The target is a TerD domain-containing protein.

Target sequence: MASLVAGANAALTAENPGLDKLLIGFGWDVIASRGPQSEPVPLAIMCGDDGKALSDDHLVFFNQVESQDGAVTFASEADDEEIDVDLSRVPDAVTKIAFLLYIDPDVRGPGDFSPVRSAFVRVATADDRELVRFDIPMSEVRSSQALLLAELYRHRDDWKFRALGQGYAGGLAGVARDFRIDL

Starting binder sequence: MTREEIFEYVLKQVRRFVRMNRMDVSDAEVRRRVAEIIAGIPSNDPKVVLVEVLAEMQARYGGDWKDALRRQ

Predicted structure:
């Protein structure tokens, strides 16, 4: 198990032979209020060699809870939110899977991460054995409306994890632009 | 998961789906529709149930996620 800092990477499949099924866990702690609160929502983007979304069918988010290939799906397990990844189903054209959080704009409260005290992303085996964790440096990204947390990426014949922690002041629109999702 | 647990899990996801797509439908109707749709799905796999329910909700109430995101 490894706890990473922003910019660091870790091996996944090279150190875990036969690993195909991953749980991507997201957790957060939001400052309590009496009314509806800000709610982080996960998003996964399956990308090609240029780092852009492979197609609309390779987005996993509120409107599409499973990618076209079935490799990436929303799940409900031990964390606040989880995304299942089956590496054996990831198309060869997909070289990276980006994981993001954004704030649901329709709940009362700030449209950014200012009320979120802490957040993490982690990778675990299907039986919930944690392989890597990244605790987001929230002080650096608190004013953002979306966060690029981490990515899984191919390195030769293996998959690795990279901790990112990059904020998007423009929220989902900024994310869509960066990943070339034609809105 | 029990059928009741599947219902609660799916309802949570459908509420988010409805909200983010800005669908014009009451929460009471959402709850009723989800219950009706789940009753017609024989699977006890919550992922299978969720995918089928969301497809039915989109077919019934419409929505355009790109349009919804452009308005944010």
């Amino acid at each position: 198990m490894a706890s990473l800092v922003a910019g660091a990477n870790a091996a996944l499949t090279a150190e875990n032979p036969g690993l195909d099924k991953l749980l991507i866990g997201f957790g957060w702690d939001v400052i309590a209020s009496r009314g509806p609160q800000s709610e982080p929502v996960p998003l996964a983007i399956m990308c090609g060699d240029d780092g852009k979304a492979l197609s609309d069918d390779h987005l996993v988010f509120f409107n599409q809870v499973e990618s076209q290939d079935g490799a990436v799906t929303f799940a409900s397990e031990a964390d606040d939110e989880e995304i299942d990844v089956d590496l054996s189903r990831v198309p060869d054209a997909v070289t990276k899977i980006a994981f993001l959080l954004y704030i649901d704009p329709d709940v009362r409260g700030p449209g950014d991460f200012s009320p979120v005290r802490s957040a993490f992303v982690r990778v675990a085996t299907a039986d919930d054995r944690e392989l890597v964790r990244f605790d987001i440096p929230m002080s650096e990204v608190r004013s953002s409306q979306a966060l690029l947390l981490a990515e899984l990426y191919r390195h030769r014949d293996d998959w690795k994890f990279r901790a990112l922690g990059q904020g998007y002041a423009g929220g989902l629109a900024g994310v869509a632009r960066d990943f070339r999702i034609d809105l | 998961m029990t059928r009741e647990e599947i219902f609660e899990y799916v309802l949570k996801q459908v509420r988010r789906f409805v909200r983010m797509n800005r669908m014009d439908v009451s929460d009471a109707e959402v709850r009723r529709r989800v219950a009706e749709i789940i009753a017609g799905i024989p699977s006890n796999d919550p992922k299978v149930v969720l995918v089928e329910v969301l497809a039915e909700m989109q077919a019934r109430y419409g929505g355009d996620w790109k349009d919804a995101l452009r308005r944010q």

All structures, and the effect of every edit on binding, are computational predictions rather than measurements.

## N21H

The binder is changed by N21H in helix 1, where Asn21 forms a hydrogen bond with target Asn63. The predicted consequence is impaired binding, and the starting design remains the parent. The variant cannot be placed reliably on the target; perhaps the bulkier histidine ring fits poorly where the amide sat.

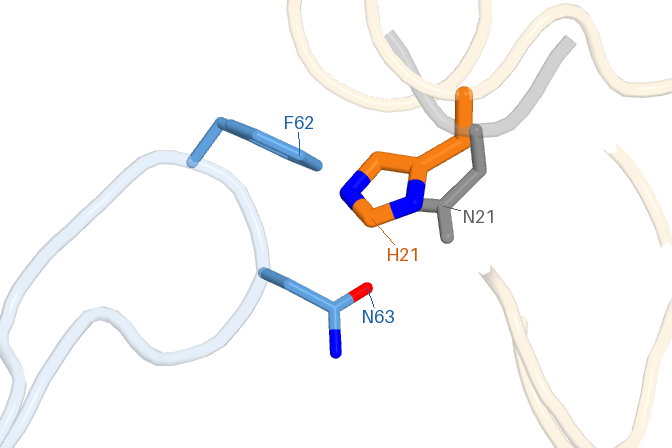
N21H laid onto the parent's pose, with the old side chain in gray, the new one in orange, and target Phe62 and Asn63 in blue. Here and below, any dashes link polar atoms that lie close in one sampled model; a bond that most other predictions lack is treated as absent in the text.

## N21H + L69I

Here N21H is joined by L69I in helix 4, where binder Leu69 rests against target Phe62, Leu172 and Leu183. Compared with the parent, the variant shows a loss of predicted affinity and is set aside. Its binding mode is uncertain, and the histidine, already unfavorable alone, is the likely cause.

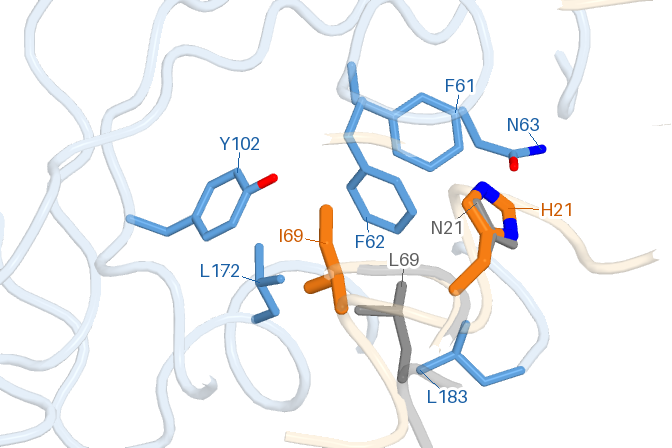
N21H + L69I laid onto the parent's pose, near target Phe62, Asn63, Leu172 and Leu183.

## L69I

L69I alone alters the same hydrophobic contact while retaining binder Asn21. The edit greatly boosts predicted affinity, and this variant becomes the parent. Ile69 keeps the leucine's partners and adds target Ala173. Elsewhere, binder Tyr9 and Gln13 gain hydrogen bonds to the target's Ala75 backbone and Glu81, respectively, and binder Val51 meets target Glu66. Isoleucine branches closer to the backbone, a shape that may seat the binder better on this nonpolar patch. N21H apparently masks that benefit when the two are combined.

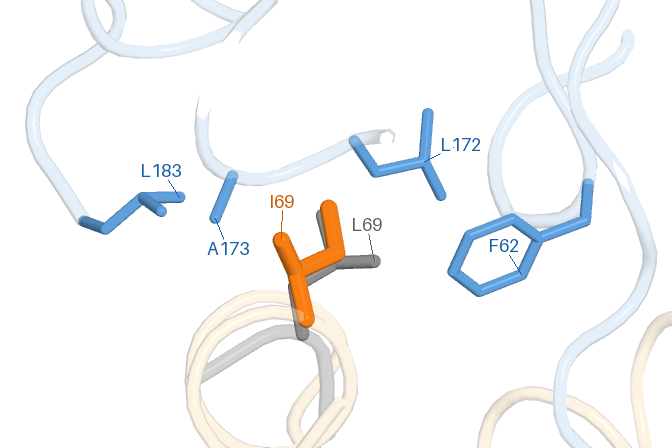
L69I beside target Phe62, Leu172, Ala173 and Leu183.

## K12Y + R16N

K12Y + R16N replaces two basic residues in binder helix 1. Lys12 forms salt bridges with target Glu77 and Glu81, while Arg16 pairs with target Glu39 and Glu81 and touches Val41 and Phe62. Predicted binding falls far below that of the parent, which is retained. No dependable pose emerges. Exchanging both charges for neutral polar groups may leave this acidic surface poorly matched, although the edits cannot be judged separately.

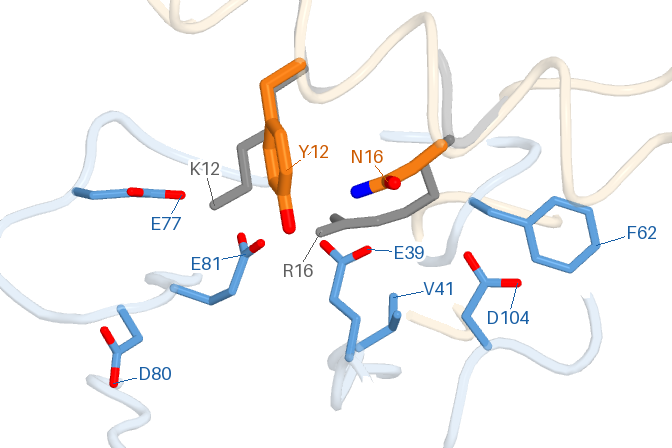
K12Y + R16N laid onto the parent's pose, near target Glu39, Val41, Glu77 and Glu81.

## K66E + R70L

K66E + R70L alters binder helix 4. Lys66 forms a salt bridge with target Asp56 and a hydrogen bond to the Asp182 backbone, Arg70 bonds to the backbone of target Leu183, and both lie against that leucine. Introduced together, the edits severely compromise modelled affinity and are dropped. The binder adopts a different pose, in which neither new residue holds a lasting contact. Both donors are gone, and glutamate would probably be repelled by target Asp56 in the original arrangement.

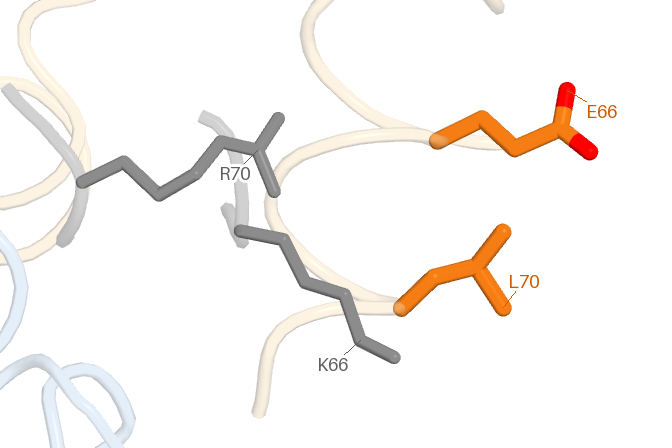
K66E + R70L, with the parent binder laid onto the new pose and no target residue close enough to draw.

## E8R + M20F

E8R + M20F changes binder Glu8, which has no stable target partner, and Met20, which lies against target Phe62, Tyr102, Asp104 and Pro105. The pair sharply diminishes predicted affinity and is not kept. Phe20 contacts target Phe61, Phe62, Asn63 and Leu172, and neighboring contacts rearrange, with binder Tyr9 and Gln13 losing their hydrogen bonds. The rigid ring may displace helix 1, though E8R could also contribute.

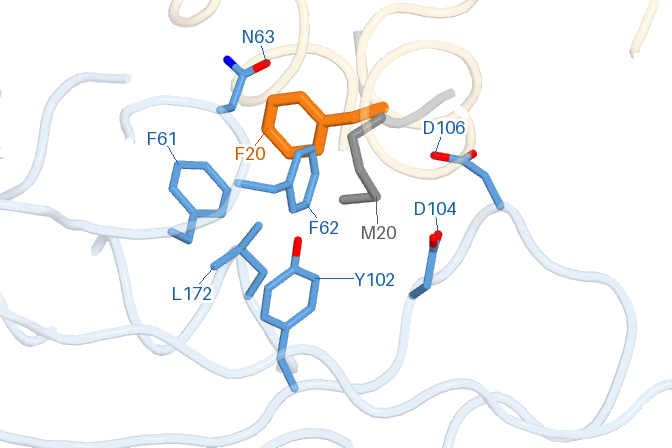
M20F among target Phe61, Phe62, Asn63, Tyr102, Asp104 and Leu172.

## V18A + M20F

The binder is next changed by V18A + M20F, replacing the same methionine along with Val18, which does not consistently touch the target. Weaker binding is predicted, so the parent stands. Phe20 again meets target Phe61, Phe62 and Asn63, and the pose shifts: binder Arg22 gains a salt bridge to target Asp106, while binder Lys47 and Val51 lose packing contacts. Two losses with different accompanying edits cast suspicion on the phenylalanine without isolating it.

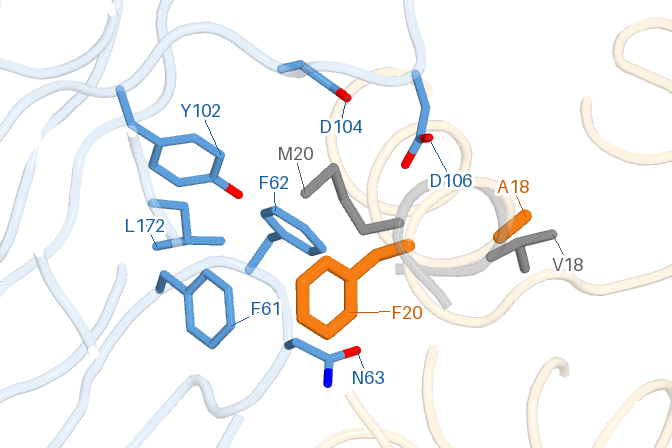
V18A + M20F with target Phe61, Phe62, Asn63, Tyr102 and Asp104.

## F17Y

F17Y adds a hydroxyl to binder Phe17, which leans on target Asn63. Relative to the parent, the variant shows essentially no change in computed affinity and is not adopted. Tyr17 keeps the contact, suggesting that either ring serves. Binder Gln13 loses its bond to target Glu81, and binder Arg19 its packing against target Asp104, at no evident cost.

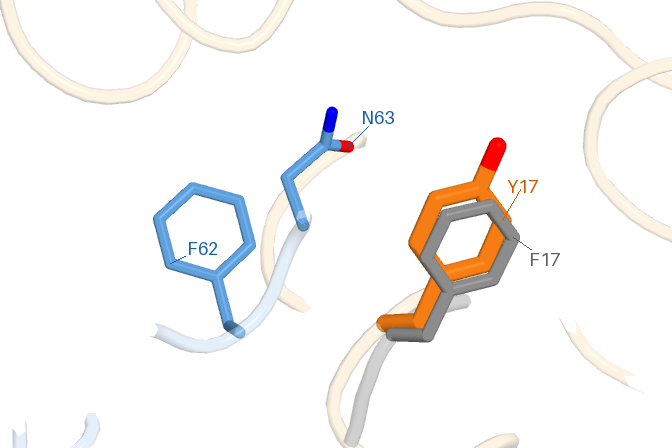
F17Y beside target Phe62 and Asn63.

## K66Y + Q72M

K66Y + Q72M replaces binder Lys66, the partner of target Asp56, Asp182 and Leu183, and the terminal Gln72, which touches target Pro105. The edits heavily compromise predicted affinity and are discarded. The complex is too uncertain to assign contacts. Loss of the lysine's charge is a plausible cause, consistent with K66E + R70L, but neither variant tests it alone.

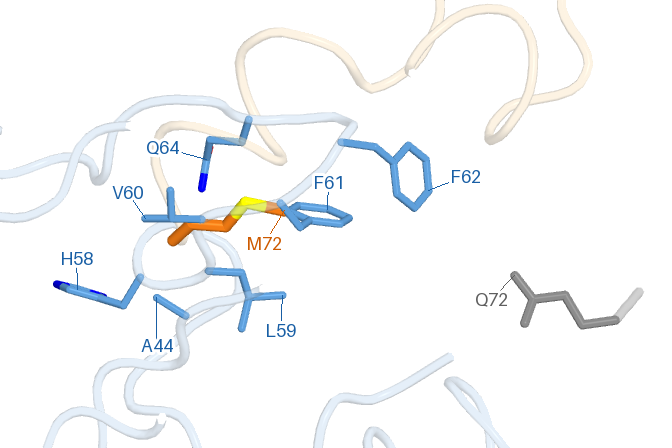
Q72M laid onto the parent's pose, near target Leu59, Val60, Phe61 and Phe62.

## R16I + F17Y

R16I + F17Y combines the tyrosine beside target Asn63 with replacement of binder Arg16, which bridges target Glu39 and Glu81 and touches Val41 and Phe62. Predicted binding places the variant above the parent, and both edits are carried forward. Ile16 contacts only target Val41, Tyr17 stays against Asn63, and binder Asn21 loses its hydrogen bond. Because F17Y alone is neutral, the gain probably owes most to R16I. A compact hydrophobic group may suit target Val41 better than a flexible arginine whose salt bridges compete with water.

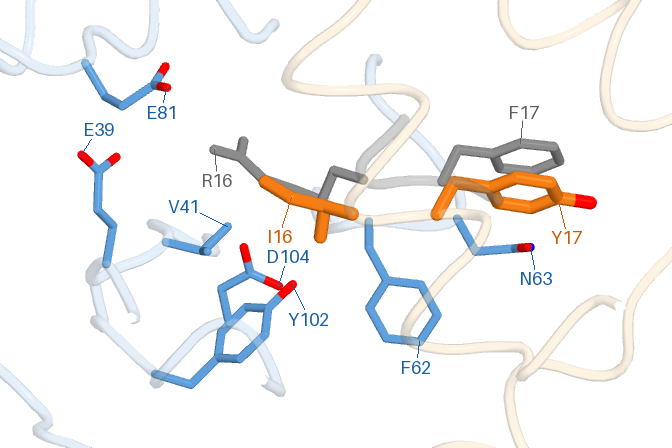
R16I + F17Y with target Glu39, Val41, Phe62, Asn63 and Glu81.

## Y9L + I69L

Y9L + I69L changes binder Tyr9, which lies over target Ala75 and Ser76 and bonds to the Ala75 backbone, and Ile69, which contacts target Phe62, Leu172 and Leu183. Together the edits give a much reduced predicted affinity, leaving the parent in place. Leu9 retains only target Ser76, Leu69 loses target Phe62, and binder Gln58 loses a bond to the target's Asn63 backbone. Undoing the favorable L69I probably contributes, as may the missing tyrosine hydroxyl.

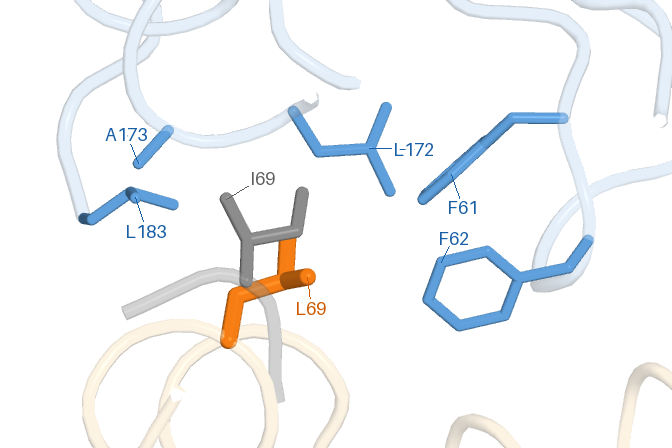
I69L beside target Phe62, Leu172, Ala173 and Leu183.

## P46V + L54M

P46V + L54M lies in binder helix 3, where Pro46 makes no persistent contact and Leu54 rests on target Val65. The pair enhances predicted affinity and defines the new parent. Val46 only grazes target Ser76, and Met54 remains on Val65. Binder Leu50 now reaches target Phe74 and binder Tyr9 bonds to target Glu81, while binder Tyr17 leaves target Asn63. Replacing proline or adding a flexible methionine may let the helix settle more closely, but the credit cannot be divided.

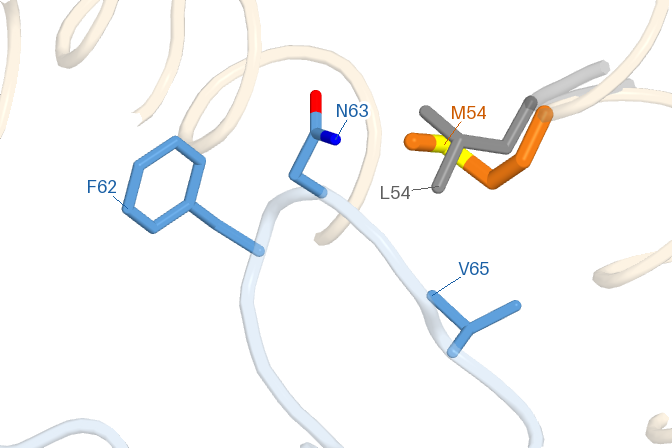
L54M beside target Phe62, Asn63 and Val65.

## I69E

The binder is changed by I69E at its contact with target Phe62, Leu172 and Leu183. Severe impairment of binding is predicted, and the parent is kept. No reliable pose is found, probably because burying a carboxylate among nonpolar side chains strips it of water without supplying a countercharge.

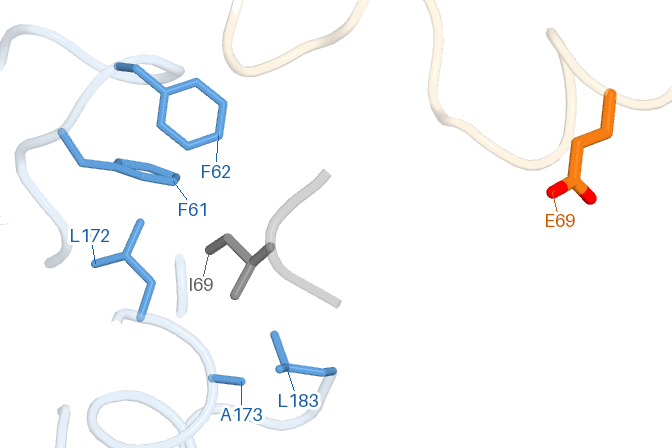
I69E laid onto the parent's pose, near target Phe62, Leu172 and Leu183.

## Y9G + V51Y

Y9G + V51Y replaces binder Tyr9, which engages target Ala75, Ser76 and Glu81, and Val51, which touches target Glu66. Against the parent, the variant shows a large loss of expected affinity and is dropped. Its placement is unresolved. Glycine removes the tyrosine's packing and hydrogen bonds and may loosen helix 1, although crowding by binder Tyr51 is also possible.

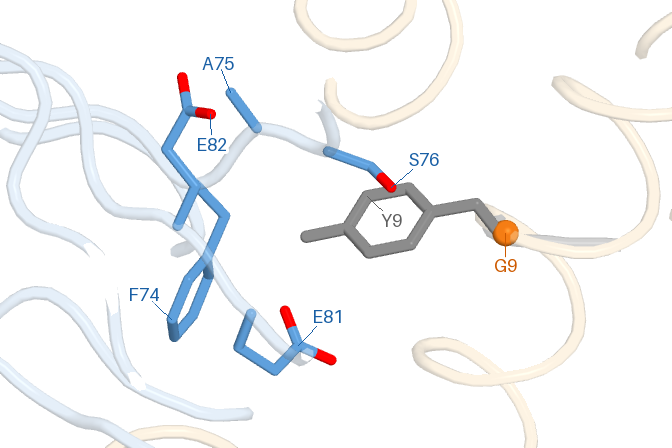
Y9G laid onto the parent's pose, near target Ala75, Ser76 and Glu81.

## I16F + W65I

I16F + W65I alters binder Ile16, on target Val41, and Trp65, which nestles among target Asp56, Leu59, Phe61, Phe62, Asn63 and Ile181. The edits greatly weaken modelled affinity and are not retained. With no trustworthy pose, the cause is tentative: isoleucine is probably too small to replace the indole, and phenylalanine may crowd target Val41.

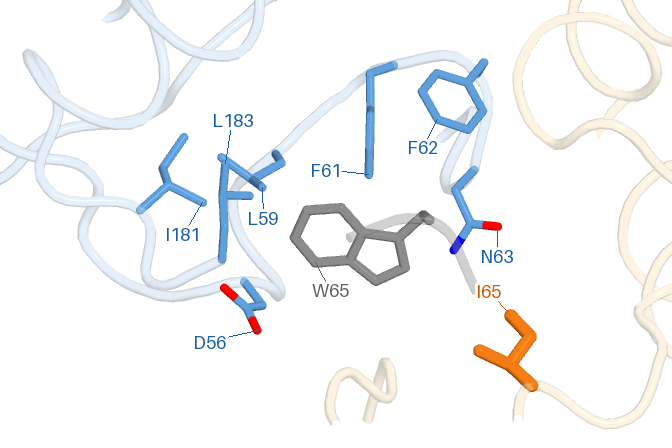
W65I laid onto the parent's pose, among target Leu59, Phe61, Phe62 and Ile181.

## W65Q

W65Q changes only the binder tryptophan in that largely hydrophobic site. Its predicted binding ranks far below the parent's, and the edit is discarded. Again the binder finds no well-defined position. This variant isolates the importance of Trp65, whose broad ring seems to supply packing that a smaller, polar amide cannot.

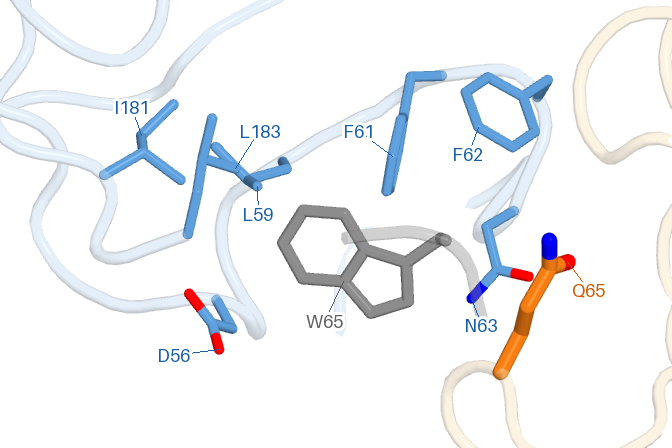
W65Q laid onto the parent's pose, among target Asp56, Leu59, Phe61, Phe62 and Ile181.

## M20F + V51R

M20F + V51R replaces binder Met20, now against target Phe62 and Pro105, and Val51, beside target Glu66. Introduced into the binder, the pair lowers predicted affinity, so the parent remains. Arg51 forms a salt bridge with target Glu66, Phe20 contacts target Phe62, Tyr102 and Leu172, and binder Lys47 loses target Thr73. Every variant with Phe20 gives up that position's contact with target Pro105, which suggests that methionine fits better.

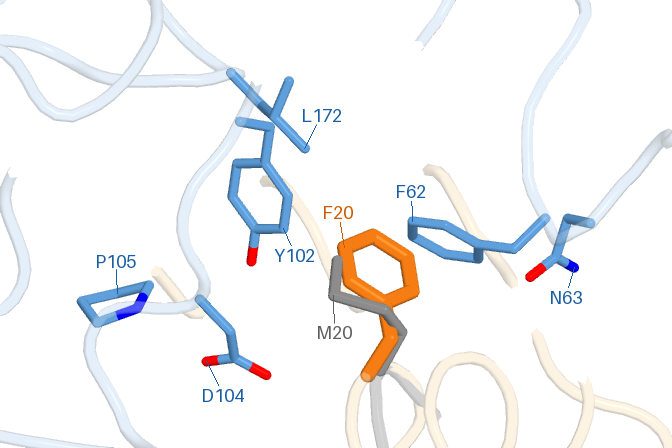
M20F with target Phe62, Tyr102, Pro105 and Leu172.

## R70Y

R70Y replaces binder Arg70, which lies along target Leu183 and donates a hydrogen bond to its backbone. The edit strongly diminishes computed affinity and is not kept. No pose can be assigned with confidence. Leu183 ends the target chain, and a long, positively charged donor probably suits that terminus better than a rigid, neutral ring.

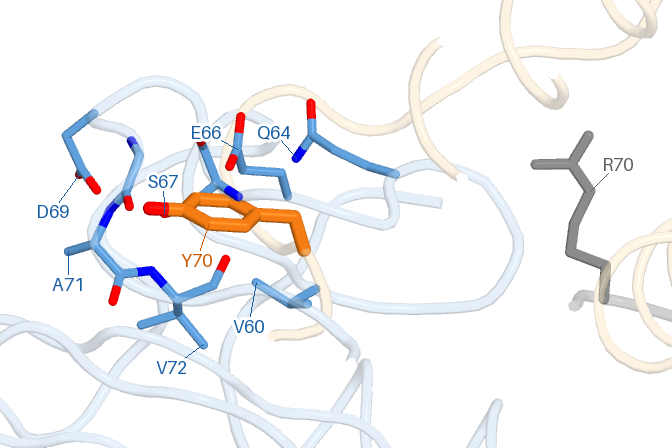
R70Y laid onto the parent's pose, with target Val60, Gln64, Glu66 and Val72.

## The final design and the target's preferences

The best design is the starting binder with R16I + F17Y + P46V + L54M + L69I. It is predicted to bind far better than the start, through a confidently modelled interface.

Final binder sequence: MTREEIFEYVLKQVRIYVRMNRMDVSDAEVRRRVAEIIAGIPSNDVKVVLVEVMAEMQARYGGDWKDAIRRQ

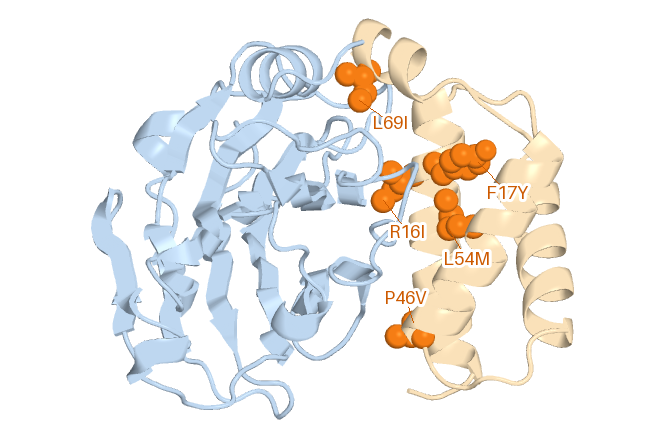
The final complex, with the target in pale blue, the binder in pale orange, and side chains that differ from the start as orange spheres.

The predictions favor a binder anchored by helix 4. Single edits support tryptophan at position 65, against target Leu59, Phe61, Phe62 and Ile181; isoleucine at 69, against target Phe62, Leu172 and Leu183; and arginine at 70, at the target's terminus. Paired edits also point to lysine at 66, opposite target Asp56.

Elsewhere the evidence comes mostly from combined edits. In binder helix 1, the predictions favor tyrosine at 9 for packing and hydrogen bonding around target Ala75 and Glu81, a compact hydrophobic residue at 16 for target Val41, and flexible methionine at 20 for target Phe62 and Pro105. Binder Lys12 complements the nearby target glutamates, and position 17 accepts phenylalanine or tyrosine. In helix 3, Val46 and Met54 are favored together, with Leu50 and Met54 covering target Val65.

The predictions disfavor glutamine at binder position 65, leucine or a negative charge at 69, tyrosine at 70, histidine at 21 and, less certainly, phenylalanine at 20. Across the series, a close hydrophobic fit appears to matter more than an added salt bridge, provided the basic residues of helix 4 stay in place.